# Nanobody variants against a pyridoxamine 5'-phosphate oxidase domain protein

The target is a pyridoxamine 5'-phosphate oxidase N-terminal domain-containing protein from the Terrabacteria group.

Target sequence: MSKPPLTPKAAEMFARPNYATIACVRPDGQPVSVATWYLFEDGRVLVNMDAERRRLDYLRGDPRVSLTAMDPDDWITHVSVQGRVAEFVVDEELADIDRLAKHYTGKPYPVRDRKRVSAWIEIDTWHGWGSLKQS

Starting nanobody (VHH), numbered sequentially along the chain: QVQLVESGGGMVQPGGSLRLSCAASGFISGMDIMSWVRRAPGKGPEWVSYILEIFDLTDYADSVKGRFTISRDNAKNTLYLQMNSLKPEDTALYYCARSRTAVSIDDIDIWGQGTQVTVSS

Predicted complex (target, then binder):
């Protein structure tokens, strides 16, 4: 595991709309993981979720996360990050989810009538695989 | 190795309905963007609708919103387009399509052969 910043090659890959999972822990310590969109921006990771998602409660109780992003055409090429949520922001105008939707689909997010929350993740350590390995 | 085959096209009067089907011959991930695209006579391709199943997302071109519904049946490995309140302007060859990373015609990597829809009195 390496400290930030990511190498230029790993950062370039991580900035793409990869398939990704995010993992967090329940109050009882049970790991949970789900598929997610993310943005890699200014050395941080943005995720956004419906305000009623149970995952939001877990993250507020324990901010530690792990996120793995895999190249959709070559799953051996991937980046894993470990970090913590440093900030929760209500996405009042749906601007953050629109940025995510445009990144992944080229279109704004279609659901406009639900409350959403962004979580900004600070990266503590990272690891690259395949062509992204550090020697 | 995924092949997409559309069916359900035909001739219908204005105000009528049709249901298009798209049968896939291989695995389609819920993370893939599945789309309907149409090509009207003398025009370029026009995106109509997409579904991204993993996040329960659907969206539509403004010209069809409220009239068309995209859906997916994983047990049958089939994508659908329910078309209601059809107009002559909906006359086109309708294609089922897949892309991985964007809802854009340029990002489609698998096309069906198309099914003709004709809306005429």
């Amino acid at each position: 595991m390496s400290k930030p910043p990511l190498t230029p090659k790993a950062a370039e890959m991580f900035a793409r709309p990869n398939y990704a999972t995010i993992a967090c822990v329940r109050p009882d310590g049970q790991p949970v993981s789900v598929a997610t969109w993310y943005l890699f921006e200014d050395g941080r990771v943005l995720v956004n979720m419906d305000a009623e998602r149970r995952r939001l409660d877990y993250l507020r109780g324990d901010p530690r996360v792990s996120l793995t992003a895999m190249d959709p055409d070559d799953w051996i090429t991937h980046v894993s990050v470990q970090g913590r949520v440093a900030e929760f922001v209500v996405d009042e105008e749906l601007a953050d989810i629109d940025r995510l939707a445009k990144h992944y689909t080229g279109k704004p997010y279609p659901v406009r009538d639900r409350k959403r929350v962004s979580a900004w993740i600070e990266i503590d350590t990272w690891h690259g695989w395949g062509s992204l390995k550090q020697s | 190795q995924v092949q997409l085959v559309e069916s359900g096209g035909g001739m219908v009067q204005p105000g009528g309905s049709l249901r298009l089907s798209c049968a896939a011959s291989g695995f389609i991930s819920g993370m893939d963007i599945m789309s309907w695209v149409r090509r009207a006579p003398g025009k370029g391709p026009e995106w109509v609708s997409y579904i991204l199943e993993i996040f329960d997302l659907t969206d539509y071109a403004d010209s069809v919103k409220g009239r068309f519904t995209i859906s997916r049946d994983n047990a049958k490995n089939t994508l659908y387009l329910q078309m209601n309140s059809l107009k002559p302007e909906d006359t086109a060859l309708y294609y089922c399509a897949r892309s991985r990373t964007a809802v854009s015609i340029d990002d489609i990597d698998i096309w069906g052969q198309g099914t003709q829809v004709t809306v005429s009195s």

Every structure and binding outcome described here is a computational prediction, not a measurement.

## Round 1: F55→R

The change F55→R, in the binder's CDR2, is predicted to weaken binding severely. In the parent sequence, the phenylalanine ring lies against target residues A35, T36 and W37. With arginine, the binder cannot be placed reliably, plausibly because a flexible, charged side chain suits this largely nonpolar patch poorly. F55 stays.

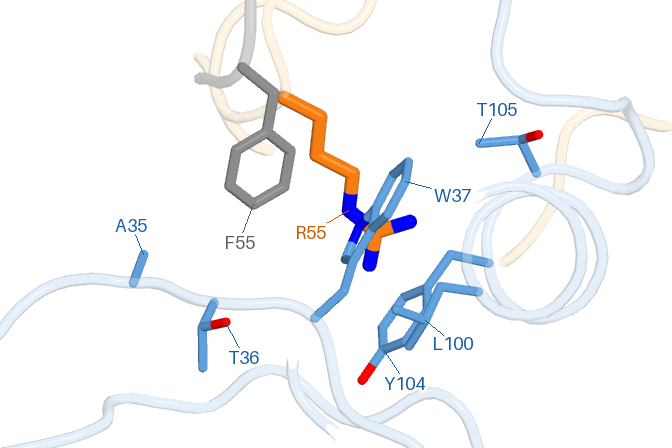
F55→R overlaid on the parent's pose near target A35, T36 and W37, with the old side chain gray, the new one orange and target residues blue. These views use one predicted model apiece and draw its polar contacts as dashes; the description keeps to bonds found in a majority of the models.

## Round 2: L57→F

L57→F, also in CDR2, is predicted to be highly damaging. Leucine fits against the target's W37, Y109 and P110, while the variant yields no dependable model of the complex. Both side chains are hydrophobic, so the larger, stiffer ring is the likely problem. Leucine is kept.

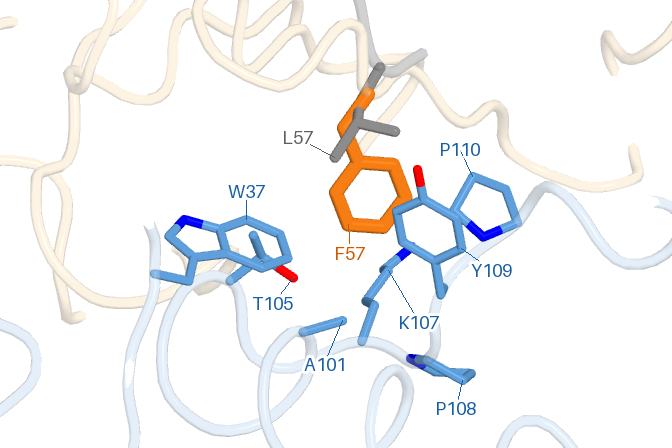
L57→F beside target W37, Y109 and P110.

## Round 3: D59→I

Binding is predicted to weaken sharply with D59→I, so the parent sequence stands. This CDR2 aspartate rests against target P110. Isoleucine might seem a natural partner for proline, but the variant's position on the target is uncertain, and the original contact does not explain why aspartate is preferred.

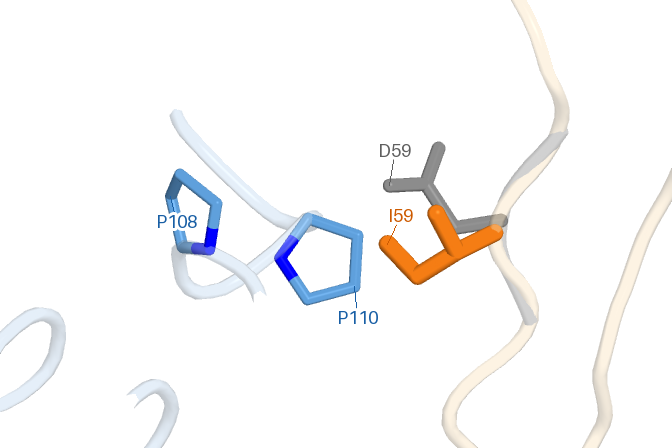
D59→I overlaid on the parent's pose, with target P108 and P110.

## Round 4: V103→P

In CDR3, V103→P is predicted to be very damaging and is dropped. Valine touches target T105 and K107, and its backbone forms a hydrogen bond with that of T105. The proline variant has no trustworthy binding geometry. Proline lacks an amide hydrogen and restricts the backbone, and either property could disrupt this pairing.

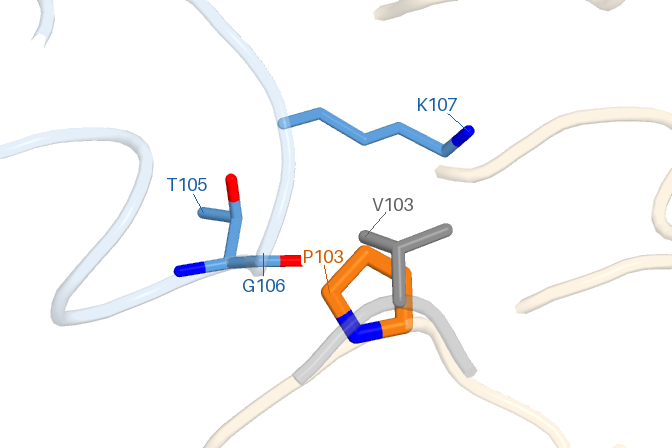
V103→P alongside target T105, G106 and K107.

## Round 5: Y50→T

Y50→T is predicted to weaken binding greatly. This CDR2 tyrosine only grazes target T105, K107 and P110, yet with threonine no reliable complex emerges. Such light contacts do not account for the loss, though the ring may help support the binder's own loops. Y50 remains.

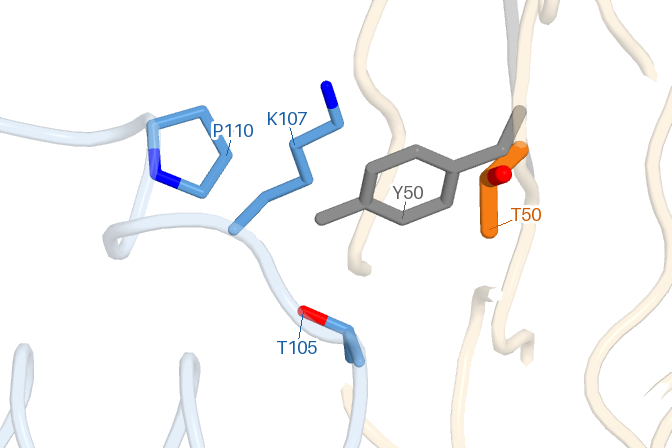
Y50→T near target T105, K107 and P110.

## Round 6: A102→G

The CDR3 change A102→G is predicted to strengthen binding. Alanine merely brushes target Y104 and T105, whereas glycine makes a main-chain hydrogen bond with the backbone of Y104. Nearby, binder Y50 settles against target T105, while binder V103 gives up its packing against that residue.

Glycine can adopt backbone angles that other residues disfavor, which may let the loop align better with the target chain. G102 joins the parent sequence.

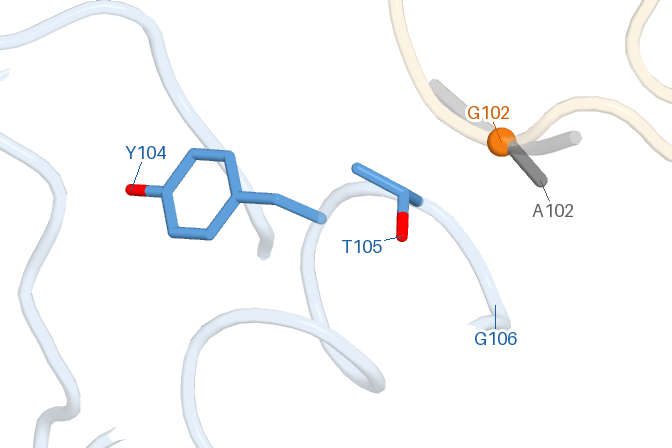
A102→G beside target Y104, T105 and G106.

## Round 7: M31→W

M31→W, in CDR1, is predicted to be advantageous. Methionine contacts target Y19; tryptophan keeps that contact and also reaches A20 and A35. Its broad indole ring probably covers more of the nonpolar surface on these target strands. W31 is carried forward.

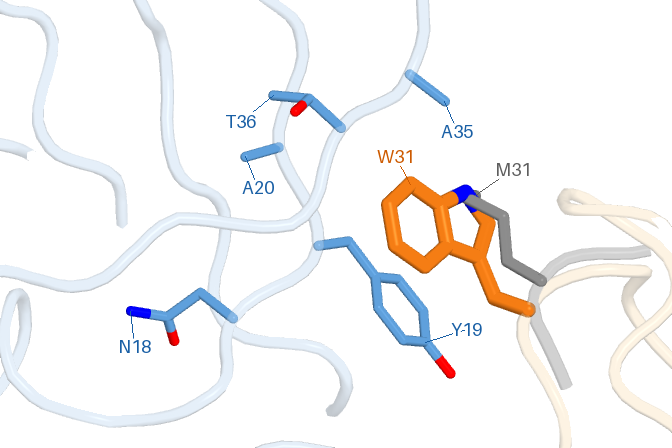
M31→W with target Y19, A20 and A35.

## Round 8: W31→F

At the same position, W31→F is predicted to weaken binding. Phenylalanine still meets target Y19 and A35 but loses A20. This suggests that the size of the ring matters, beyond simply being aromatic. The parent sequence keeps tryptophan.

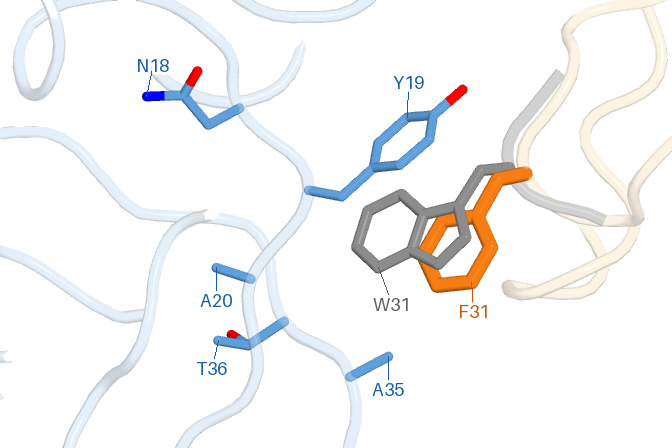
W31→F with target Y19, A20 and A35.

## Round 9: T101→I

Stronger binding is predicted for T101→I in CDR3. Threonine lies against target P17, and isoleucine extends that contact to P72 and Y104. Both side chains branch at the beta carbon, but isoleucine is larger and has no hydroxyl, which likely suits a site made of proline and tyrosine rings. I101 enters the parent sequence.

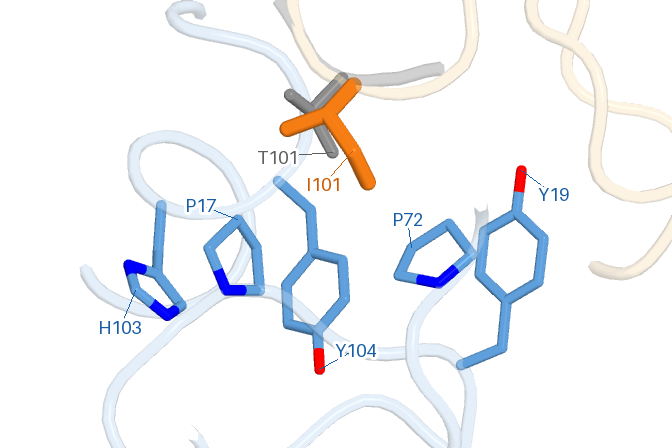
T101→I among target P17, P72 and Y104.

## Round 10: W31→R

W31→R is predicted to be severely damaging. In the current parent sequence, tryptophan contacts target Y19 and A35, while arginine retains only Y19. A narrow, charged side chain presumably covers this surface less well and is costly to remove from water. W31 is retained.

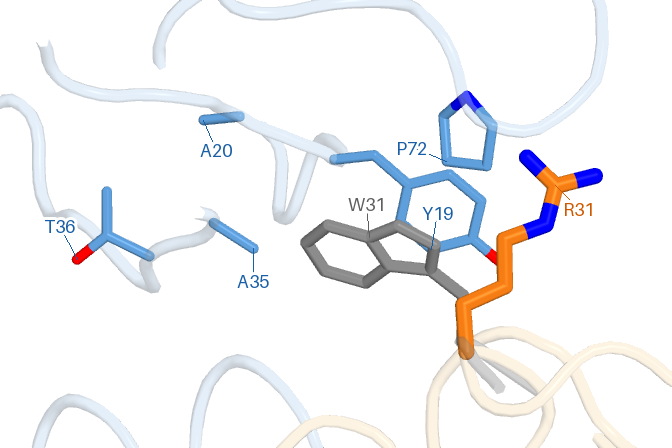
W31→R near target Y19, A20, A35 and P72.

## Round 11: L52→F

The CDR2 change L52→F is predicted to weaken binding greatly. Leucine sits against target W37, and phenylalanine touches both W37 and T105. However, binder I33 and Y50 each lose their contact with T105. The ring appears to crowd out its neighbors, a reminder to judge a new contact together with whatever it displaces. L52 stays.

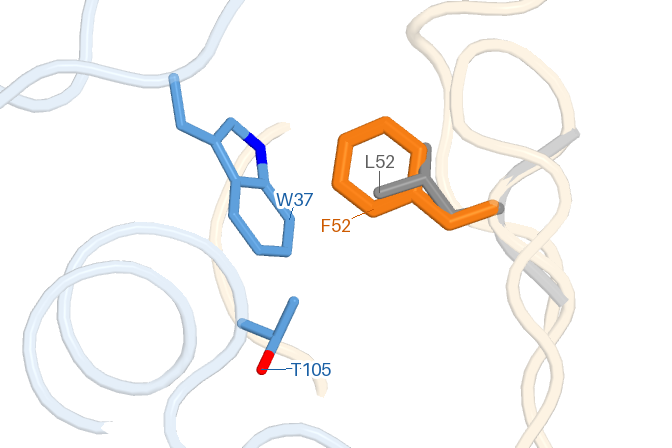
L52→F beside target W37 and T105.

## Round 12: R100→S

A large loss of binding is predicted for R100→S in CDR3. The parent's arginine forms a salt bridge with target D73. Serine is short and uncharged, so it cannot supply that interaction, which may be why the variant has no convincing placement on the target. Arginine is kept.

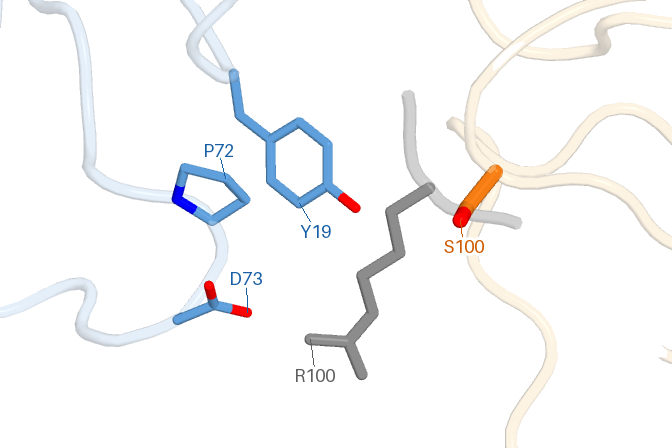
R100→S near target Y19, P72 and D73.

## Round 13: L52→R

L52→R is predicted to be highly damaging and is set aside. Leucine contacts target W37, whereas the arginine variant cannot be modelled in place with confidence. Arginine can stack against tryptophan in other settings, but this result and round 11 together suggest a snug space suited to a medium-sized nonpolar side chain.

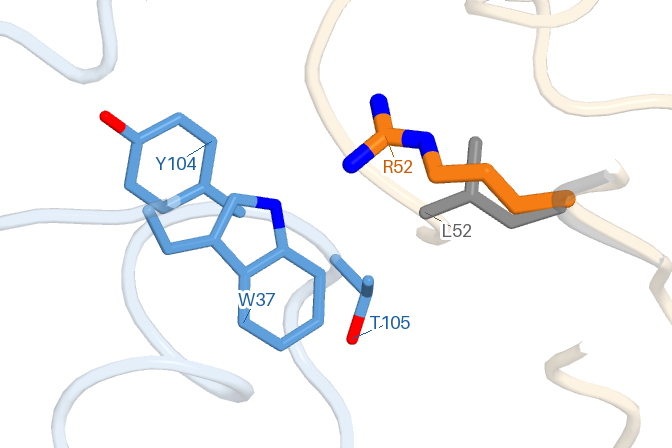
L52→R overlaid on the parent's pose, with target W37, Y104 and T105.

## Round 14: F55→S

With F55→S, binding is predicted to weaken drastically. The change removes the ring that spans target A35, T36 and W37, and the resulting complex is too uncertain to interpret. Since both small serine and long arginine fare badly, the position probably needs hydrophobic bulk. The parent sequence is unchanged.

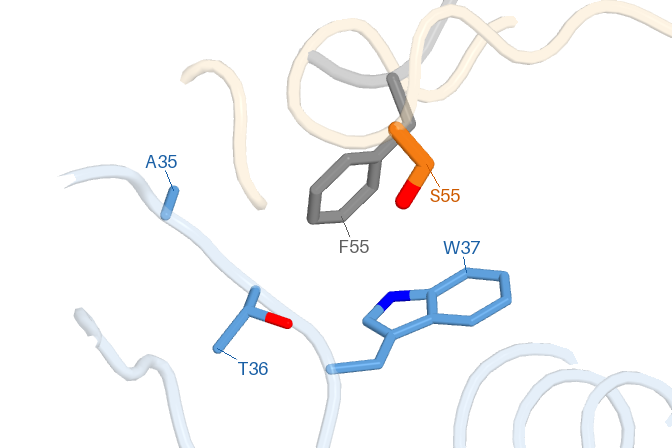
F55→S with target A35, T36 and W37.

## Round 15: G102→Q

G102→Q is predicted to be damaging. Glutamine preserves glycine's backbone hydrogen bond with target Y104, adds hydrogen bonds to the target backbone at K102, H103 and G106, and leans against T105. These richer contacts do not explain the result. Glycine also outperforms alanine, so a side chain here may strain the loop or cost more to bury than it returns. G102 remains.

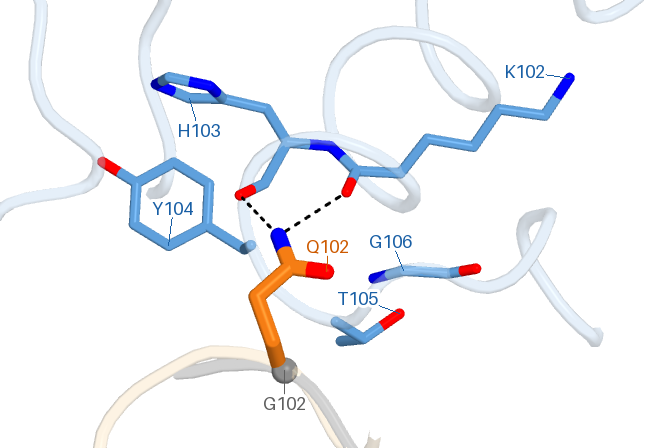
G102→Q alongside target K102, H103, Y104, T105 and G106.

## Round 16: V103→T

V103→T is predicted to be tolerated, leaving binding about the same. Threonine keeps the main-chain pairing with target T105 and adds a hydrogen bond to that residue's backbone, but loses valine's contact with K107. Binder I101 also gains contact with target Y19. The gains and losses seem to cancel for these similarly shaped side chains, and the parent sequence keeps valine.

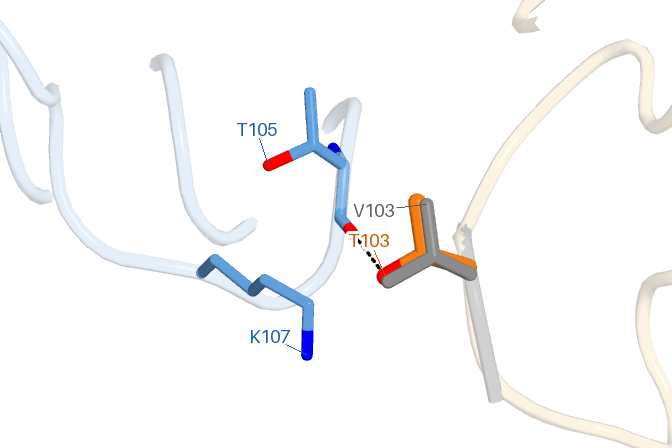
V103→T beside target T105 and K107.

## The resulting design: M31→W/T101→I/A102→G

The best design in the series carries M31→W/T101→I/A102→G. It is predicted to bind much more strongly than the starting nanobody, and its interface is modelled with confidence.

Final sequence: QVQLVESGGGMVQPGGSLRLSCAASGFISGWDIMSWVRRAPGKGPEWVSYILEIFDLTDYADSVKGRFTISRDNAKNTLYLQMNSLKPEDTALYYCARSRIGVSIDDIDIWGQGTQVTVSS

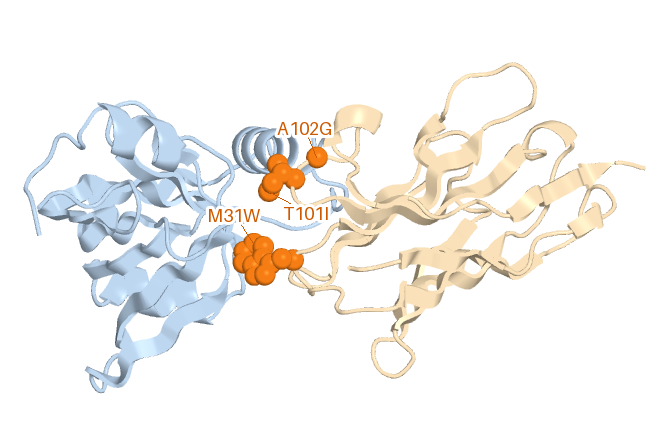
The whole final complex, with the target pale blue, the binder pale orange and the side chains changed by M31→W/T101→I/A102→G as orange spheres.

## What this target wants from a binder

The predictions favor closely fitted hydrophobic side chains over the target's Y19, A35 and W37. On the binder, that means a large aromatic ring at 31, with tryptophan the best of those tried, phenylalanine at 55, and leucines at 52 and 57. Tyrosine at 50 and aspartate at 59 are also favored, for less evident reasons. Binder I33, W47 and I54 contact target T105, K107 and A35 respectively, but alternatives there are untested.

In CDR3, the predictions favor arginine at 100 to pair with target D73, and isoleucine at 101 to meet target P17, P72 and Y104. Glycine at 102 and a small beta-branched residue at 103, either valine or threonine, support backbone hydrogen bonds with target Y104 and T105.

The binder changes predicted to be worth avoiding are arginine at 31, 52 or 55, phenylalanine in place of the leucines at 52 or 57, smaller side chains at 31, 50, 55 or 100, isoleucine at 59, alanine or glutamine at 102, and proline at 103. Added bulk is favored where it reaches more nonpolar target surface without crowding the binder residues around it.